Engineer: The target is NrdH-redoxin from Methanomicrobiales, possibly a single domain of it: MSQIIIYTMENCPNCNKLKATLEGLDIEYEEKDLETKEAIIDLRVLGCFPQEAPVLRFGRICYESSKIFGEDGTVNHHVIHAISGKVV

The starting minibinder is: NRFMKKRAEALADKLRANPGMSKDELLNVLDELFRDNREIRDRLLDAVSGVSAGRLRQIVYSLLQTAIYEPDIFEAVVEAKIKDLAN

Predicted complex (target, then binder):
């Protein structure tokens, strides 16, 4: 099973929104600090160059904020389905 | 390495100008990028030996972008990528 990792930073409302959404759906995830060199190296190995937090990683797939959130600012249900199989 | 950034910028321009680069041409880009570090070059070339031209282009571009924008972690990223390709 692929692991879900989110990369976040301090004072990040969208990070809080993503965490609240995942937790409300009982989706387990690991959180890493996007401002560390280790997190940036992880993402560069996957070819991911995010400009903002959060970043959602599902196995080898990197979802940047523009993919995570729809135009209404809520978490994209296609992303939720892709990482969990859950329908919202 | 300041010269790594300028070299990477020139190579990235070359990639963007030629979307149809062959696998051999892409391998030459890696060879040029690492011309001053034969050990890493040889390990990376071995690691990508079985990779398709399309995937190789993506890898080459990612490494060039890292060298341009984050030169301070570039060597660490290359080492991590070599290990990743071995799995």
């Amino acid at each position: 099973m692929s692991q879900i990792i989110i990369y976040t930073m301090e004072n990040c409302p969208n990070c809080n929104k993503l965490k609240a959404t995942l937790e409300g759906l009982d989706i387990e995830y690991e959180e890493k600090d996007l401002e560390t060199k280790e997190a940036i190296i992880d993402l560069r190995v996957l070819g991911c160059f995010p400009q903002e937090a959060p970043v959602l990683r599902f196995g080898r797939i990197c979802y940047e904020s523009s993919k995570i959130f729809g135009e209404d600012g809520t978490v994209n249900h296609h992303v939720i389905h892709a990482i969990s199989g859950k329908v919202v | 390495n300041r010269f790594m950034k300028k070299r990477a910028e020139a190579l990235a321009d070359k990639l963007r100008a030629n979307p149809g680069m062959s696998k051999d041409e892409l391998l030459n880009v890696l060879d040029e990028l690492f011309r001053d570090n034969r050990e890493i070059r040889d390990r990376l070339l071995d690691a990508v030996s079985g990779v398709s031209a399309g995937r190789l282009r993506q890898i080459v571009y990612s490494l060039l972008q890292t060298a341009i924008y984050e030169p301070d972690i570039f060597e660490a990223v290359v080492e991590a990528k070599i290990k990743d390709l071995a799995n």

How does it sit?

Analyst: All structures and outcomes here are computed predictions, and none is confirmed by experiment. The binder's fourth and fifth helices and the loop between them lie against the target's helical residues Lys37, Ile40, Ile41, Arg44 and Val45 and its loop residues Phe49 and Arg60.

Engineer: The binder's loop residue Ile73 rests against the target's Lys37, Ile40 and Ile41. What does Ile73Asp do?

Analyst: Predicted binding is sharply reduced, and the binder has no reliable placement. Putting a charge against two isoleucines is probably costly.

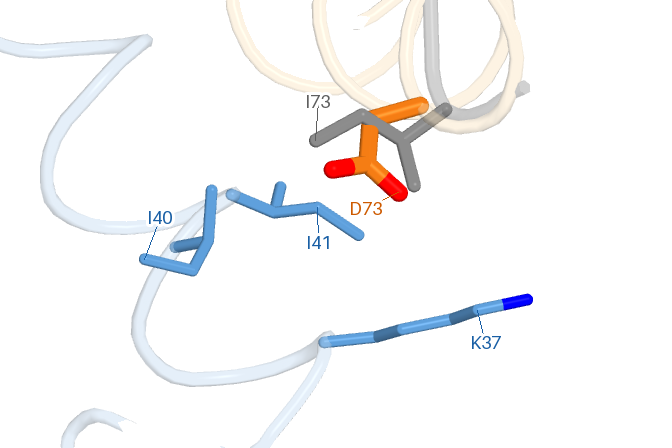
Ile73Asp near the target's Lys37, Ile40 and Ile41, with the old side chain gray, the new one orange and target residues blue. Throughout, dashed lines are the polar contacts of just the one model drawn; the description keeps to bonds found in a majority of the models.

Engineer: What about Arg55Asp with Val77Glu? Arg55 is near the target's like-charged Arg60, and Val77, in helix five, touches its Ile41 and Arg44.

Analyst: That design comes out far behind in the prediction, without a dependable pose. Burying glutamate may outweigh any relief from repulsion, though the mutations cannot be separated.

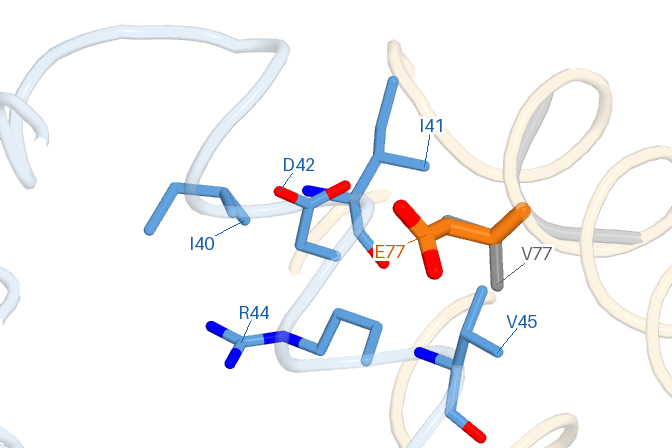
Val77Glu with the target's Ile40, Ile41, Asp42, Arg44 and Val45.

Engineer: And Ser62Pro with Ala76Glu? Ser62, in helix four, meets the target's Phe49, and Ala76, in helix five, its Ile41.

Analyst: The modelled interaction gets stronger, making this the best design so far. Pro62 touches the target's Gly47 and Phe49. Glu76 keeps Ile41 and forms a salt bridge with Lys37, while the binder's Ile73 loses the target's Ile40 and Ile41. Either the proline's fit or the charge pairing could explain the gain.

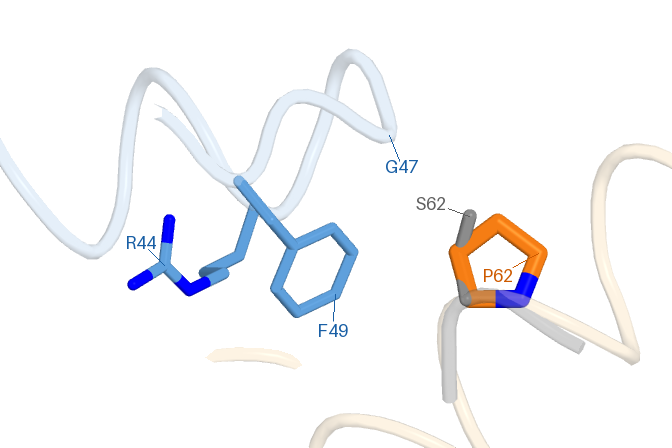
Ser62Pro with the target's Arg44, Gly47 and Phe49.

Engineer: From there, what if Pro62Leu and Glu76Tyr replace that proline and that salt-bridging glutamate?

Analyst: Predicted affinity is much lower. Leu62 meets the target's Arg44 instead of Gly47 and Phe49, and Tyr76 touches only Ile41. The binder's Asp72 picks up Lys37 and its Ile73 regains Ile41, but its Glu70 lies less snugly against Arg44. The bulkier pair seems to disturb the fit.

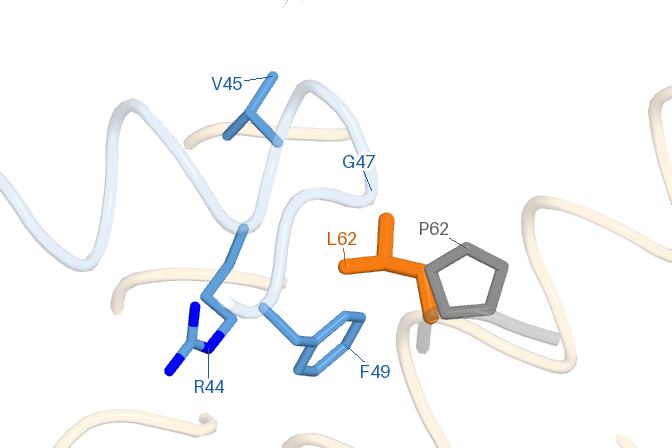
Pro62Leu with the target's Arg44, Val45, Gly47 and Phe49.

Engineer: The binder's own Ile40, in helix three, and Tyr61, in helix four, make no lasting contact with the target. How do Ile40Thr and Tyr61Arg fare?

Analyst: They come out ahead in the prediction, and both carry forward. Neither new residue engages the target steadily, so contacts do not explain the gain.

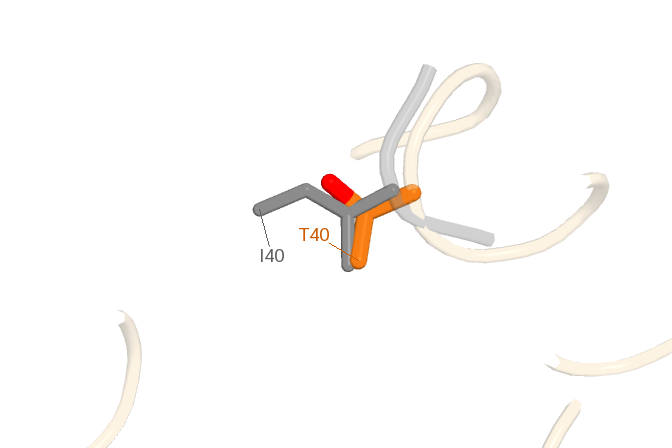
The binder's Ile40Thr, with no target residue near enough to draw.

Engineer: What about Gln65Met with Thr66Val in helix four? Gln65 lies against the target's Phe49, and Thr66 grazes its Arg44 and Phe49.

Analyst: Predicted binding is reduced. The binder adopts a different pose, with Met65 on the target's Glu35 and Ile40, and Val66 on its Pro50. The more hydrophobic pair may favor a poorer arrangement.

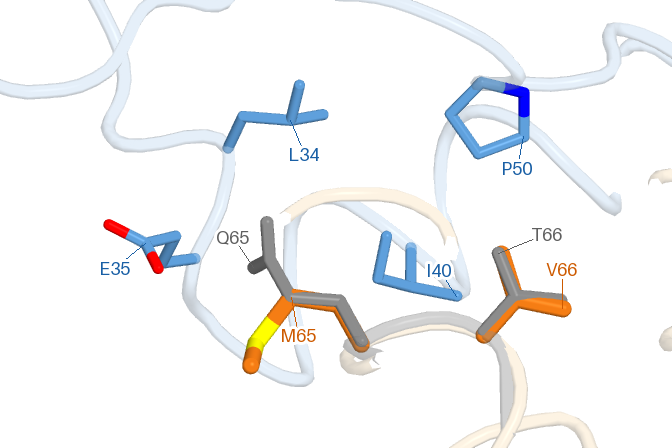
Gln65Met and Thr66Val in superimposed binders, with the target's Leu34, Glu35, Ile40 and Pro50.

Engineer: And Pro62Glu with Asp84Tyr? Pro62 touches the target's Gly47 and Phe49, while Asp84, in helix five, touches its Val45 and forms a salt bridge with Arg60.

Analyst: The modelled interaction gets much weaker, and the placement becomes uncertain. Losing either the proline's fit or the salt bridge could be responsible.

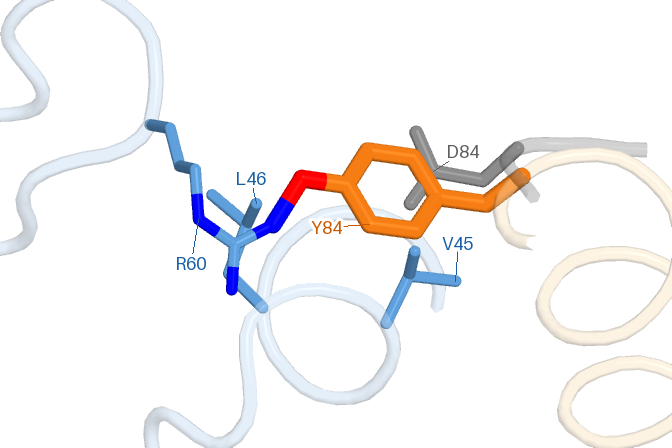
Asp84Tyr with the target's Val45, Leu46 and Arg60.

Engineer: Tyr69, in helix four, has no consistent partner on the target. Does Tyr69Phe matter?

Analyst: Predicted binding is essentially unchanged, so tyrosine stays. Phe69 also finds no regular partner, suggesting the hydroxyl matters little here.

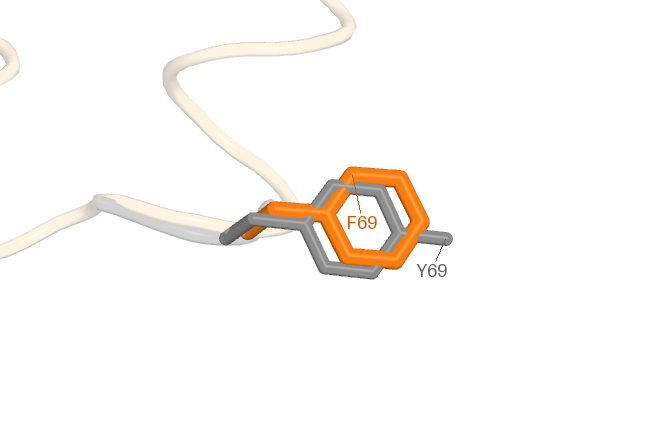
Tyr69Phe, with no target residue within drawing range.

Engineer: What about Glu70Val with Asp84Tyr? The loop's Glu70 forms a salt bridge with the target's Arg44, as Asp84 does with its Arg60.

Analyst: Predicted affinity falls steeply, and no trustworthy pose emerges. Leaving both arginines without their acidic partners is the likely cause, though each mutation's share is unknown.

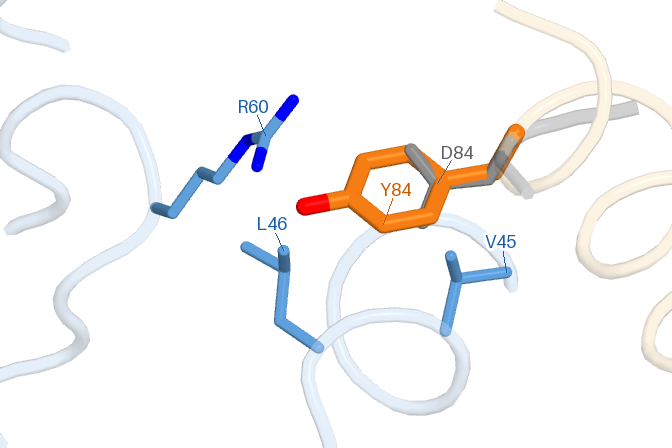
Asp84Tyr beside the target's Val45, Leu46 and Arg60.

Engineer: And Thr66Val alone, where threonine only brushes the target's Arg44 and Phe49?

Analyst: Predicted binding is improved, and this becomes the best design so far. Val66 nestles against both residues. Swapping a hydroxyl for a methyl probably suits the phenyl ring and the arginine's hydrocarbon stem. This also suggests that Gln65Met, alone or in combination, caused the earlier pair's loss.

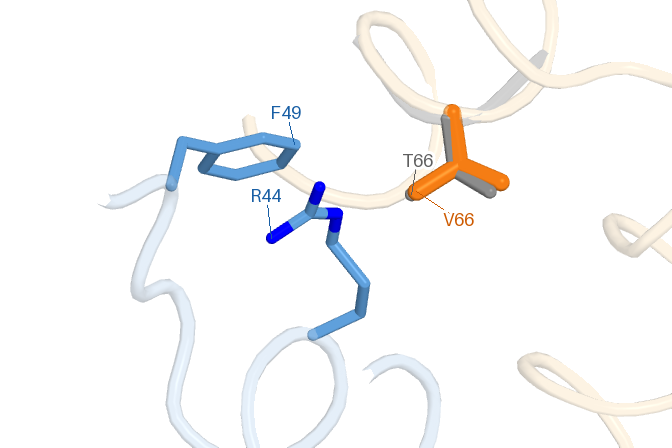
Thr66Val with the target's Arg44 and Phe49.

Engineer: How about Gln65Tyr with Glu70Gln? Gln65 contacts the target's Phe49, and Glu70 pairs with its Arg44.

Analyst: They finish far behind in the prediction. Tyr65 still touches Phe49, but Gln70 offers Arg44 only a hydrogen bond. The lost charge is a plausible cause, though tyrosine's bulk may contribute.

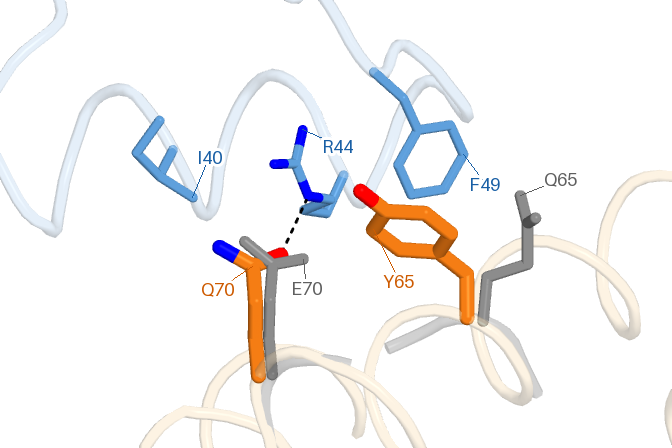
Glu70Gln and Gln65Tyr with the target's Ile40, Arg44 and Phe49.

Engineer: Glu76 touches the target's Ile41 and pairs with its Lys37. What does Glu76Gln do?

Analyst: The modelled interaction gets weaker. Gln76 keeps Ile41 but loses Lys37. Since the two side chains are nearly the same size, the charge appears to be what helps.

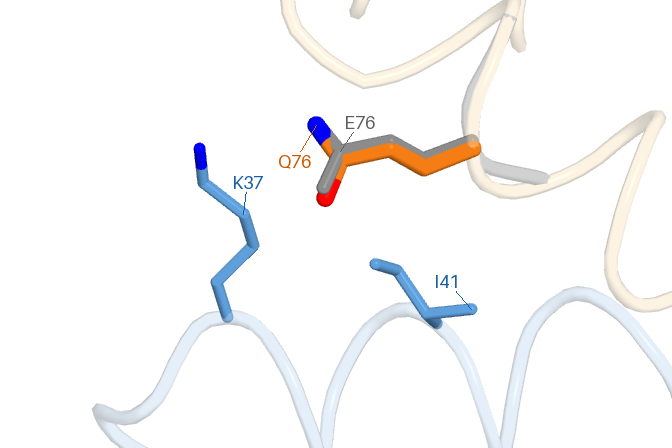
Glu76Gln with the target's Lys37 and Ile41.

Engineer: And Glu76Gln together with Ile73Val, where isoleucine now leans on the target's Lys37?

Analyst: Predicted affinity is far lower than for the best design so far. Gln76 again touches only Ile41, while Val73 retains Lys37. The drop exceeds that of Glu76Gln alone, so shortening the isoleucine seems costly too, although its partner stays the same.

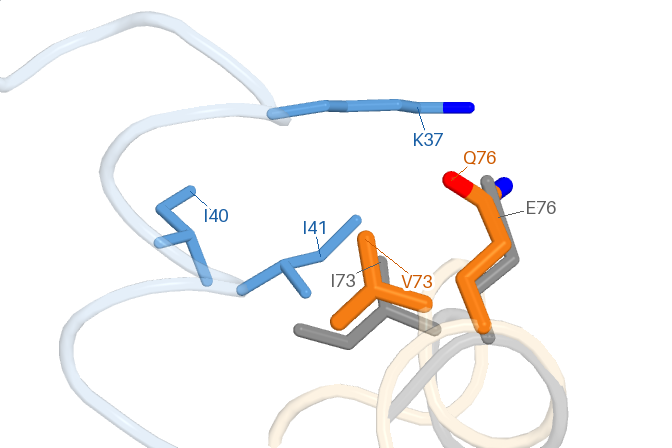
Glu76Gln and Ile73Val with the target's Lys37, Ile40 and Ile41.

Engineer: What happens with Glu70Lys and Glu76Arg, at the glutamates paired with the target's Arg44 and Lys37?

Analyst: Predicted binding is greatly reduced, and the binder finds no convincing position. Positive side chains facing a positive patch probably turn attraction into repulsion.

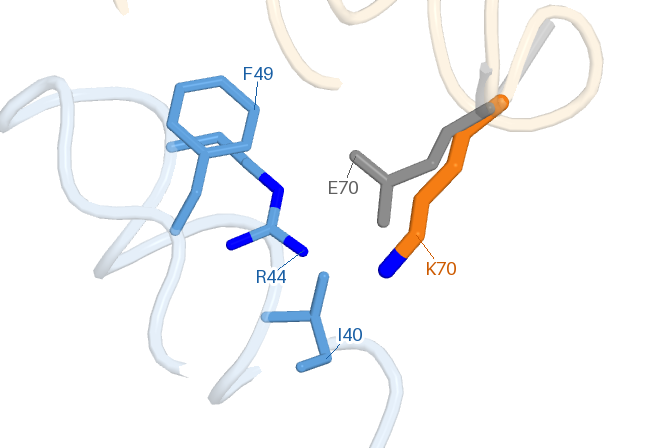
Glu70Lys with the target's Ile40, Arg44 and Phe49.

Engineer: What about Ile73Asn, replacing the isoleucine against the target's Lys37?

Analyst: It comes out well behind in the prediction, a large loss. Asn73 touches the target's Ile41 instead. Taken with the aspartate and valine designs, this suggests the position needs both isoleucine's size and its hydrophobicity.

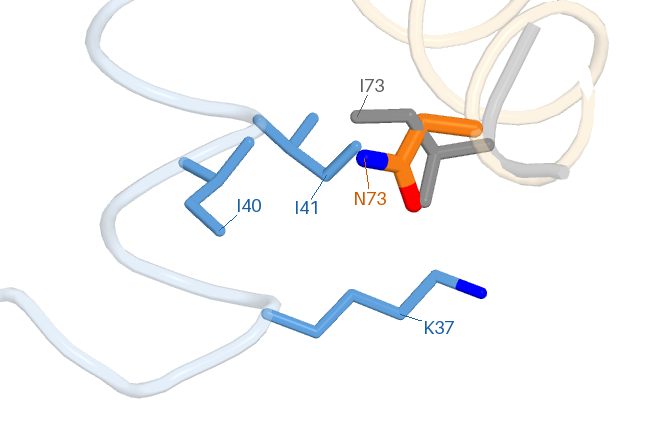
Ile73Asn with the target's Lys37, Ile40 and Ile41.

Engineer: And Pro62Gly, where the proline sits against the target's Gly47 and Phe49?

Analyst: Predicted affinity is lower. Gly62 only skims Phe49. Removing the ring likely sacrifices contact surface and loosens the backbone.

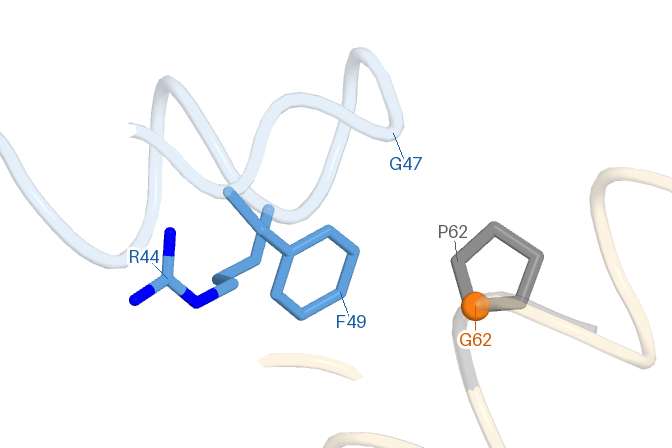
Pro62Gly with the target's Arg44, Gly47 and Phe49.

Engineer: What about Pro62Lys with Glu76Asp? Pro62 meets the target's Gly47 and Phe49, and Glu76 its Lys37 and Ile41.

Analyst: The modelled interaction gets far weaker. Yet Lys62 keeps both partners and adds a hydrogen bond to Gly47's backbone, while Asp76 retains the salt bridge and Ile41. The contacts do not account for this loss.

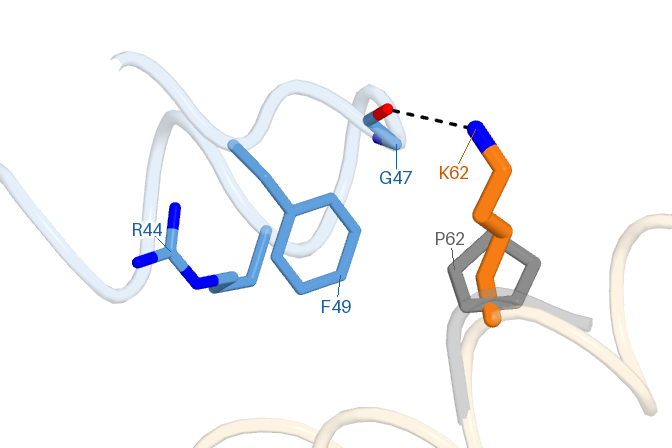
Pro62Lys with the target's Arg44, Gly47 and Phe49.

Engineer: Which design is best overall?

Analyst: The one carrying Ile40Thr, Tyr61Arg, Ser62Pro, Thr66Val and Ala76Glu. It comes out far ahead of the start in the prediction, with a confidently modelled interface. Its sequence is: NRFMKKRAEALADKLRANPGMSKDELLNVLDELFRDNRETRDRLLDAVSGVSAGRLRQIVRPLLQVAIYEPDIFEEVVEAKIKDLAN

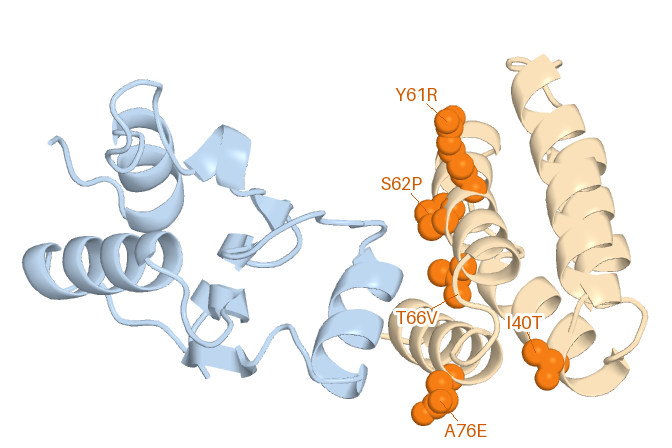
The whole final complex, with the target pale blue, the binder pale orange and the side chains that differ from the start as orange spheres.

Engineer: So what does this target want from a binder?

Analyst: The predictions favor a close-fitting hydrophobic patch flanked by acids. The binder's Glu70, Glu76 and Asp84 pair with the target's Arg44, Lys37 and Arg60, respectively. Only Glu76's charge is tested in isolation, so the case for the other two is less direct.

For the hydrophobic patch, they favor the binder's Pro62 against the target's Gly47 and Phe49, Val66 against Arg44 and Phe49, Ile73 against Lys37, and Val77 against Ile41 and Arg44. The binder's Gln65 also rests on Phe49, and its Lys81 hydrogen-bonds to the backbone of the target's Val45.

The predictions argue against neutralizing or reversing the acids, putting a polar or smaller residue at binder position 73, and removing the ring at 62. Designs with larger side chains at 62 or 65, or a charge at 77, also fall behind, though always alongside another mutation.